The target is the ribonuclease E inhibitor RraB from Alteromonadaceae.

Target sequence: MVAAKLERIANSGIDISGAHEVEFEFLVNTQKLAKDLVRHFYHPDNSMRTAIKKNRSHSGYIVKLRIDSYLTIKAISENLVWLNKKAKSNFAELESWRVVLRT

Starting antibody Fv, numbered sequentially along each chain: VH: EVQLVESGGALVQPGRSLRLSCAASGFTFDYYEMHWVRQAPGKGLEWVSGIKYDGSDTGYADSVKGRFTISRDNAKNSLYLQVNSLRAEDTALYYCVKGGPYSDDDEIFLSLSPYWGQGTLVTVSS VL: DIVMTQFPLSLPVTPGEPASISCRSSQSVLHSNGFNLLDWYLQKPGQSPQLLIYLAEDRASGVPDRFSGSGSGTDFTLKISRVEAEDVGVYYCMQSLSWPTFGQGTRLEIK

Predicted starting complex, target first:
Amino acid sequence: MVAAKLERIANSGIDISGAHEVEFEFLVNTQKLAKDLVRHFYHPDNSMRTAIKKNRSHSGYIVKLRIDSYLTIKAISENLVWLNKKAKSNFAELESWRVVLRT
Amino acid sequence: EVQLVESGGALVQPGRSLRLSCAASGFTFDYYEMHWVRQAPGKGLEWVSGIKYDGSDTGYADSVKGRFTISRDNAKNSLYLQVNSLRAEDTALYYCVKGGPYSDDDEIFLSLSPYWGQGTLVTVSS
Amino acid sequence: DIVMTQFPLSLPVTPGEPASISCRSSQSVLHSNGFNLLDWYLQKPGQSPQLLIYLAEDRASGVPDRFSGSGSGTDFTLKISRVEAEDVGVYYCMQSLSWPTFGQGTRLEIK
């Protein structure tokens, strides 16, 4: 659940105030579908950051999407609803999300 | 929104040094690698140097290796290019360019289009 | 380093007619993610370069659909289906598989 995961993040000592970089991972069966999903998100004029990685354990692909988001139940839940709809319509499965930490 | 403002260009004699600066705003500076690209009068674009988001890796064109040093100060949202031992062929307009976002090995993250500043002019003349 | 070679270097065009610019890289710019990391820029007189095409074939925002990009690996083409006066400038291809490198530029002029 979003609330439980956010609570664990807050308890890990991370300052969750303000905007953070959040990464969503999608499973996609083919390179063409992965490229199509990336083109759907990636646009030079927006802040969305995307990547494709070959899934080493399987024959498929992983698409990563990074956006800036507040770490609130409302903000994360709204993104998950929207991204699940996009994943479904693009033959992808939204697998997970995380806060991107940089040292 | 995104702004890159270069400064430090000047008219100098060969063999002298300059420090070019670029002030960045309108984006999270330490998410992105940064570059310097130059253009000699009437000539094409030449990539000069690049630096990863945290300064951990740098690159240089062969024409400037050993003479130029790129650096960044993420606390000040600033990019720098120390240009030493300047030659006539270094005469150019120097652009600050926002590059791609942080990426792990084997990944390329795509982002907003590269953004170019207005440039700062370096003239090397005896 | 990846060397980018453009052809032609000068391209006079009659308004309303098509134009085609070629770009060749010394090494493949096709990434393992399936994308060609090849961009096209237009530098209009007196301006900074502006992105025209990214990932070899995708138009940047606000770029008219008369511009199209194609190619893969080492050979790429930018096409303008009908040249207009506002298209005058220098066109550059650029690879970003490694630290960036640019082609020499193609100057498009109205004859």
């Amino acid at each position: 659940m979003v609330a439980a995961k956010l609570e664990r993040i807050a308890n890990s000592g991370i300052d969750i105030s303000g905007a953070h970089e959040v990464e969503f991972e999608f499973l996609v069966n083919t390179q063409k579908l992965a490229k199509d999903l990336v083109r759907h998100f990636y646009h030079p004029d927006n802040s969305m950051r995307t990547a494709i990685k070959k899934n080493r354990s399987h024959s498929g692909y992983i698409v990563k999407l990074r956006i800036d988001s507040y770490l609130t139940i409302k903000a994360i839940s709204e993104n998950l609803v929207w991204l699940n709809k996009k994943a479904k319509s693009n033959f992808a499965e939204l697998e997970s999300w995380r806060v991107v930490l940089r040292t | 929104e995104v702004q890159l403002v270069e400064s430090g260009g000047a008219l100098v004699q060969p063999g002298r040094s300059l420090r070019l600066s670029c002030a960045a705003s309108g984006f999270t500076f330490d998410y992105y690698e940064m570059h310097w690209v130059r253009q000699a009068p009437g000539k094409g674009l030449e990539w000069v140097s690049g630096i990863k988001y945290d300064g951990s890796d740098t690159g240089y064109a062969d024409s400037v290796k050993g003479r130029f040093t790129i650096s960044r100060d993420n606390a000040k949202n600033s990019l720098y290019l120390q240009v030493n031992s300047l030659r006539a062929e270094d005469t150019a307009l120097y652009y600050c360019v926002k590059g791609g976002p942080y990426s792990d090995d084997d990944e390329i993250f795509l982002s907003l289009s590269p953004y170019w500043g207005q440039g700062t002019l370096v003239t090397v003349s005896s | 380093d990846i060397v980018m070679t453009q052809f032609p270097l000068s391209l006079p065009v009659t308004p309303g007619e098509p134009a085609s610019i070629s770009c060749r890289s010394s090494q493949s710019v096709l990434h393992s993610n399936g994308f060609n990391l090849l961009d096209w820029y237009l530098q209009k007189p007196g301006q900074s370069p502006q992105l025209l095409i990214y990932l070899a074939e995708d138009r940047a925002s606000g770029v008219p659909d008369r511009f199209s990009g194609s190619g893969s690996g080492t050979d790429f083409t930018l096409k303008i289906s009908r040249v207009e006066a506002e298209d005058v400038g220098v066109y550059y291809c650029m690879q970003s598989l490694s630290w960036p490198t640019f082609g020499q530029g193609t100057r498009l002029e109205i004859k």

All structures and outcomes here came from computational prediction, and none was measured at the bench.

The first candidate was light L55Y, in CDR-L2, where the leucine rested against target Y42. It was predicted to weaken binding, and the starting design remained the incumbent. The variant could not be placed reliably on the target, so the idea that tyrosine was too bulky here is only a guess.

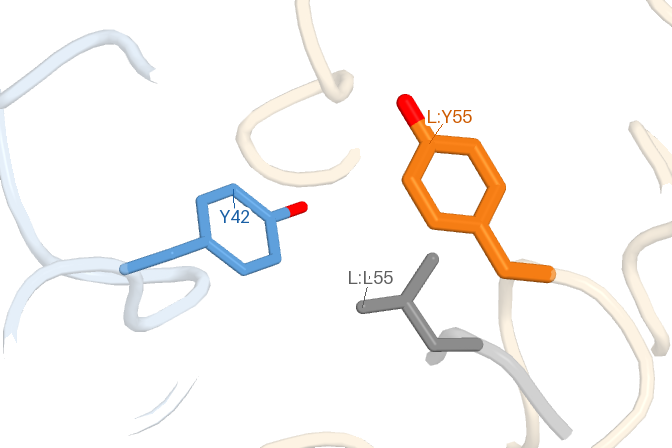
Light L55Y beside target Y42, with the old side chain in gray, the new one in orange and the target in blue. In every panel, a dashed line is a polar contact in that particular model; the discussion ignores those that don't recur across predictions.

Heavy L110K replaced a CDR-H3 leucine that touched target Y42 and shared a backbone hydrogen bond with target T50. The change was predicted to stabilize the complex and was carried forward. The lysine found no consistent partner, but its neighbors rearranged: heavy I108 reached target T50, heavy F109 traded target R49 and A51 for V38, and heavy E107 lost its salt bridge to target K64. The benefit may have come from the loop settling differently.

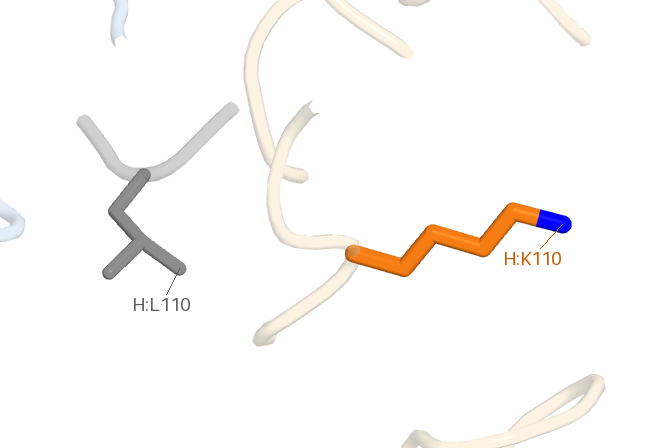
Heavy L110K, with the old binder overlaid on the new pose and no target residue near enough to draw.

Light G34S added a side chain to a CDR-L1 glycine whose backbone hydrogen-bonded to target K35. This candidate was expected to be a weaker binder and was dropped. The serine kept that bond, added another to K35 and touched target Q31, but light N33 lost its hydrogen bond to Q31, and heavy I108 left target T50. Glycine may have allowed a loop shape worth more than the added contacts.

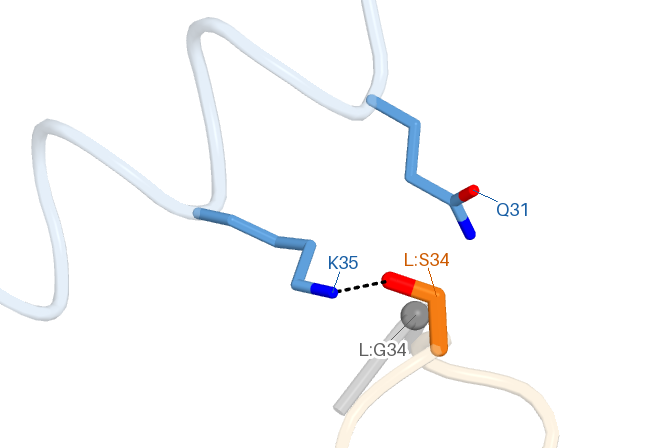
Light G34S with target Q31 and K35.

Next came heavy E107F + light N33S. The glutamate lay against target K53, while the asparagine touched target I52 and hydrogen-bonded through its backbone to target Q31. Together they were predicted to strengthen binding, giving a new incumbent.

The pose shifted. Heavy F107 lay across target R49, T50, A51, K64 and R66, and light S33 kept only I52. Heavy I108 gained target Y42 and a backbone hydrogen bond with T50, while heavy D30 and Y31 lost polar contacts with target R102 and D68, respectively. An aromatic ring plausibly suited the long aliphatic stems of arginine and lysine on these strands, although neither change was tested alone.

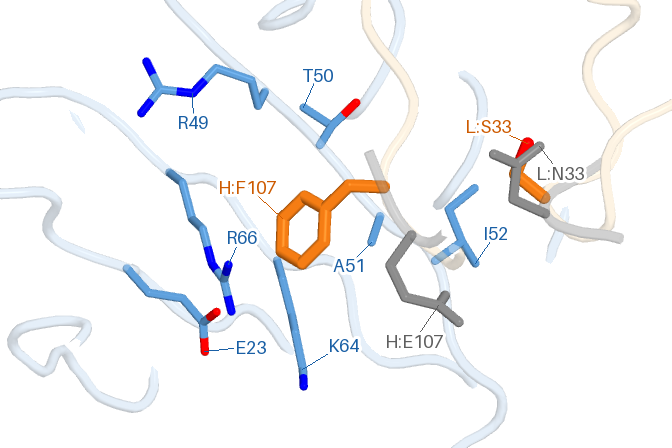
Heavy E107F + light N33S near target R49, T50, A51, I52, K64 and R66, with the old binder overlaid on the new pose.

Heavy F109K changed a phenylalanine that by now only grazed target Y42. The candidate was expected to be a stronger binder and took over as incumbent. The lysine also made little contact, but heavy P101 gained target S47, heavy I108 lay against target T50, and heavy K110 moved from target P44 to Y42. Removing an underused hydrophobic ring may have helped the surrounding loop seat itself.

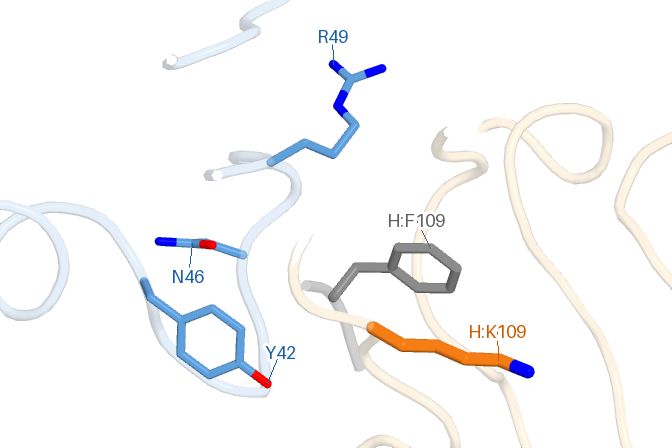
Heavy F109K with target Y42, N46 and R49.

Heavy Y31Q + light Y54F altered a CDR-H1 tyrosine touching target D68 and a framework tyrosine lying against target Y42 and P44. Predicted binding was essentially unchanged, so the incumbent stayed. The glutamine just brushed target R102, while the phenylalanine kept both contacts and added target H43. The light-chain hydroxyl therefore seemed dispensable, unless the two changes offset each other.

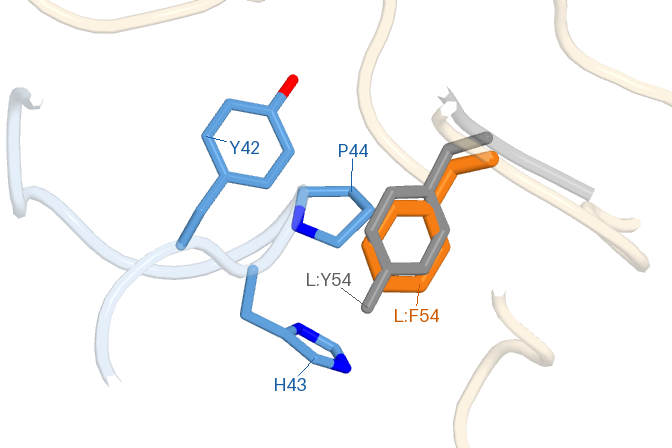
Light Y54F with target Y42, H43 and P44.

Heavy Y31K put lysine in place of that same tyrosine beside target D68. It was predicted to stabilize the complex and was adopted. The lysine made no lasting contact with the target, not even a salt bridge to D68, so the contacts did not explain the gain.

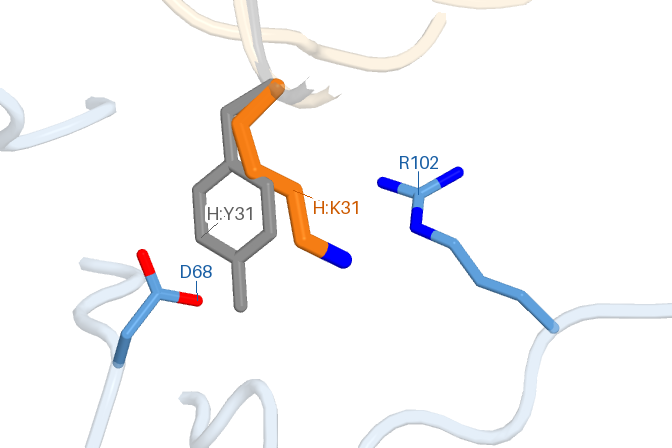
Heavy Y31K with target D68 and R102.

Heavy F107Y added a hydroxyl to the ring covering target R49, T50, A51, K64 and R66. It was predicted to leave stability about the same, and phenylalanine was retained. Tyrosine covered the same patch and added hydrogen bonds to target E23 and R66. These may have merely repaid the cost of taking polar groups out of water, leaving the ring as the useful part.

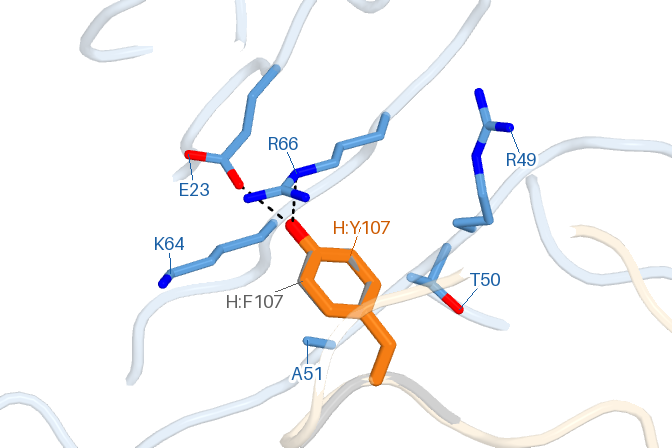
Heavy F107Y with target E23, R49, T50, A51, K64 and R66.

With heavy S103N, a CDR-H3 serine touching target R49 became asparagine. Binding was expected to be comparable, and the incumbent stood. Asparagine made the same contact, suggesting that either small polar residue would serve.

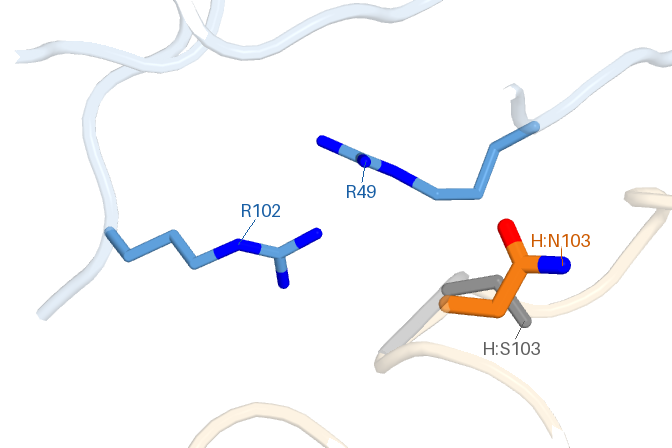
Heavy S103N with target R49 and R102.

Heavy I108P replaced the isoleucine that nestled against target Y42 and T50 and bonded to the T50 backbone. This was predicted to destabilize the complex severely and was discarded. Proline scarcely reached T50, the backbone bond disappeared, and heavy Y102 lost target R102. Proline has no amide hydrogen and restricts the backbone, which probably disrupted the pairing with the target strand.

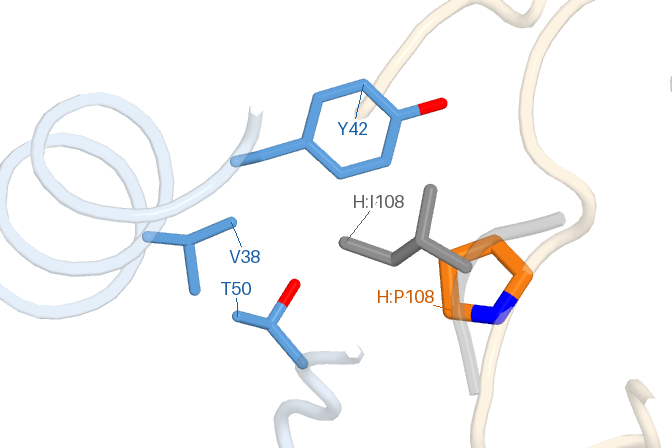
Heavy I108P with target V38, Y42 and T50.

Heavy Y102S + heavy D104S shortened two CDR-H3 side chains. The tyrosine touched target E21, R49 and R102 and hydrogen-bonded to target D68 and, through its backbone, to R49. The aspartate formed salt bridges with target R66 and R102. A much weaker binder was expected from the pair, which was not kept. Neither serine held on to the target, and heavy I108 lost its side-chain contact with target T50. Losing both aromatic packing and charge pairing was the likely cause, though their shares could not be separated.

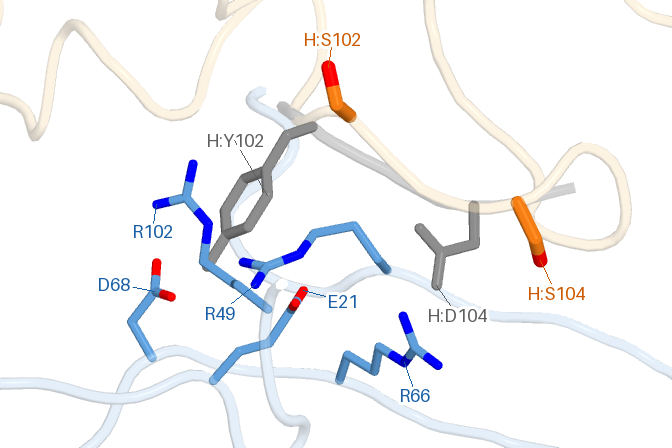
Heavy Y102S + heavy D104S with target E21, R49, R66, D68 and R102.

Heavy I108K returned to the isoleucine at target Y42 and T50. It was predicted to weaken binding sharply, so isoleucine stayed. No dependable pose emerged. Unlike proline, lysine could still have donated a backbone hydrogen bond, which suggested that this site also needed a hydrophobic side chain.

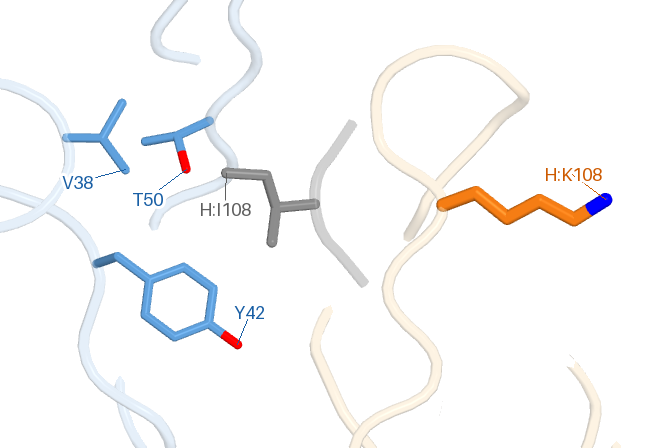
Heavy I108K overlaid on the earlier design's pose, with target V38, Y42 and T50.

Light Y54E swapped the ring against target Y42 and P44 for an acid. The change was predicted to destabilize the complex and was set aside. Glutamate still touched both residues, while at target D45 heavy P114 lost contact and heavy Y115 gained a hydrogen bond. Given that phenylalanine had appeared acceptable, this nonpolar patch probably preferred an aromatic face to a charge.

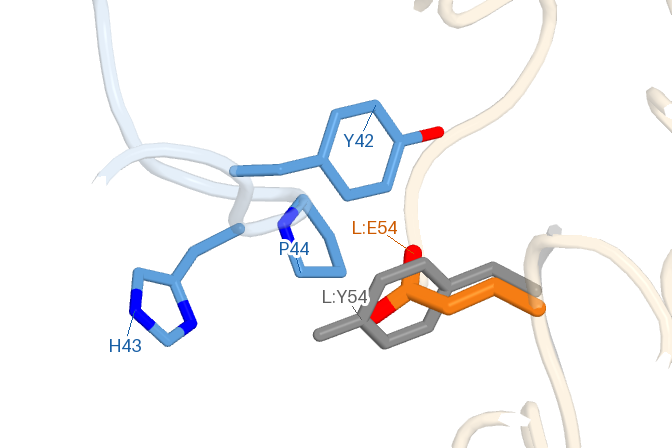
Light Y54E with target Y42, H43 and P44.

Heavy Y115H changed a CDR-H3 tyrosine resting on target D45. No real difference in binding was predicted, and the incumbent held. Histidine kept the contact and added a hydrogen bond to D45, perhaps one too exposed to water to matter.

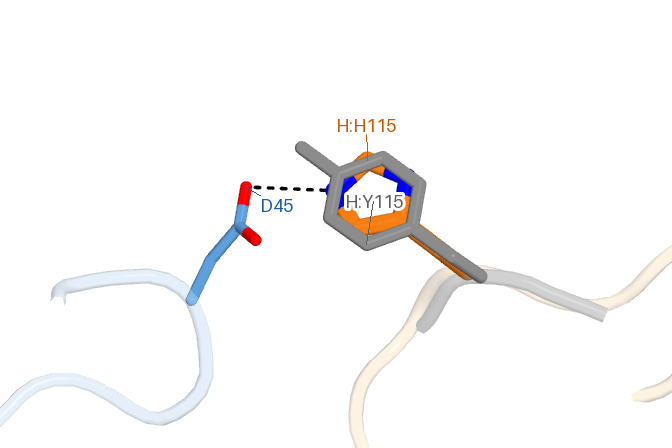
Heavy Y115H with target D45.

Light S33H enlarged the serine that touched target I52. The result was expected to be a weaker binder, so serine remained. Histidine only skimmed target Q31, K35 and I52, suggesting that the larger ring fitted this spot poorly.

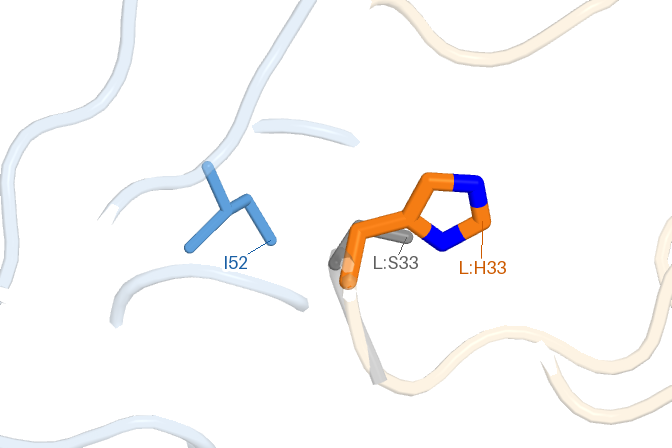
Light S33H with target I52.

Light D58R reversed the charge of a CDR-L2 aspartate that formed a salt bridge with target R39. It was predicted to destabilize the complex greatly and was rejected. The new arginine touched R39 and hydrogen-bonded to its backbone, but the salt bridge was gone, as was the one between heavy D104 and target R102. Placing like charges together probably unsettled the wider interface.

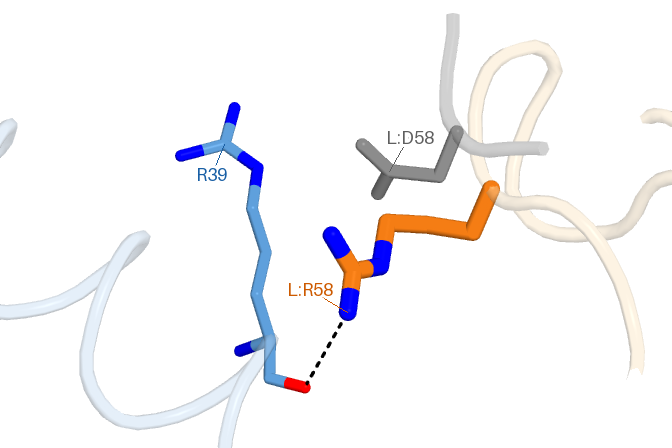
Light D58R with target R39.

The best design overall carried heavy Y31K + E107F + F109K + L110K and light N33S. It was expected to be a far stronger binder than the start, and its interface was modelled with confidence. In that model, heavy K110 had found partners, hydrogen-bonding to the backbone of target H43, N46 and M48.

Final design: VH: EVQLVESGGALVQPGRSLRLSCAASGFTFDKYEMHWVRQAPGKGLEWVSGIKYDGSDTGYADSVKGRFTISRDNAKNSLYLQVNSLRAEDTALYYCVKGGPYSDDDFIKKSLSPYWGQGTLVTVSS VL: DIVMTQFPLSLPVTPGEPASISCRSSQSVLHSSGFNLLDWYLQKPGQSPQLLIYLAEDRASGVPDRFSGSGSGTDFTLKISRVEAEDVGVYYCMQSLSWPTFGQGTRLEIK

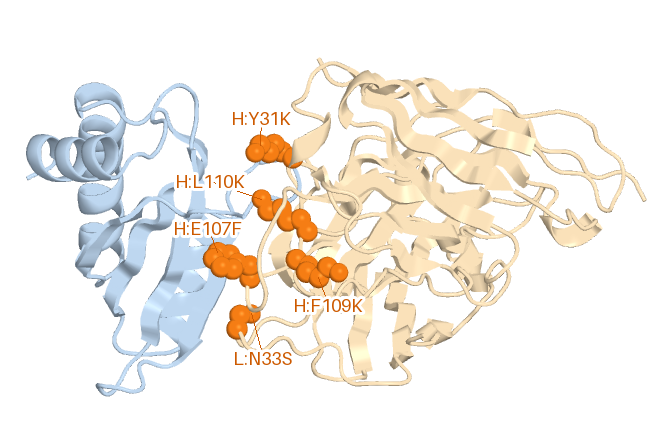
The final complex, with the target in pale blue, the binder in pale orange and the changed side chains as orange spheres.

For this target, the predictions favor an interface centered on CDR-H3. Heavy 108 should be hydrophobic, as isoleucine is, and free to pair its backbone with target T50. Heavy 107 suits an aromatic ring over target R49, A51, K64 and R66. Heavy Y102 and D104 are best kept together, supplying a ring and an acid around target R49, R66 and R102. Lysine is favored at heavy 31, 109 and 110, for less clear reasons, while heavy 103 and 115 tolerate conservative changes.

On the light chain, the predictions favor an aromatic residue at 54 and leucine at 55 against target Y42, an acid at 58 facing target R39, a small residue at 33 and glycine at 34. They argue against proline or lysine at heavy 108, an acid at light 54, a positive charge at light 58 and extra bulk at light 33, 34 or 55. An added hydrogen bond was not enough by itself to improve predicted binding.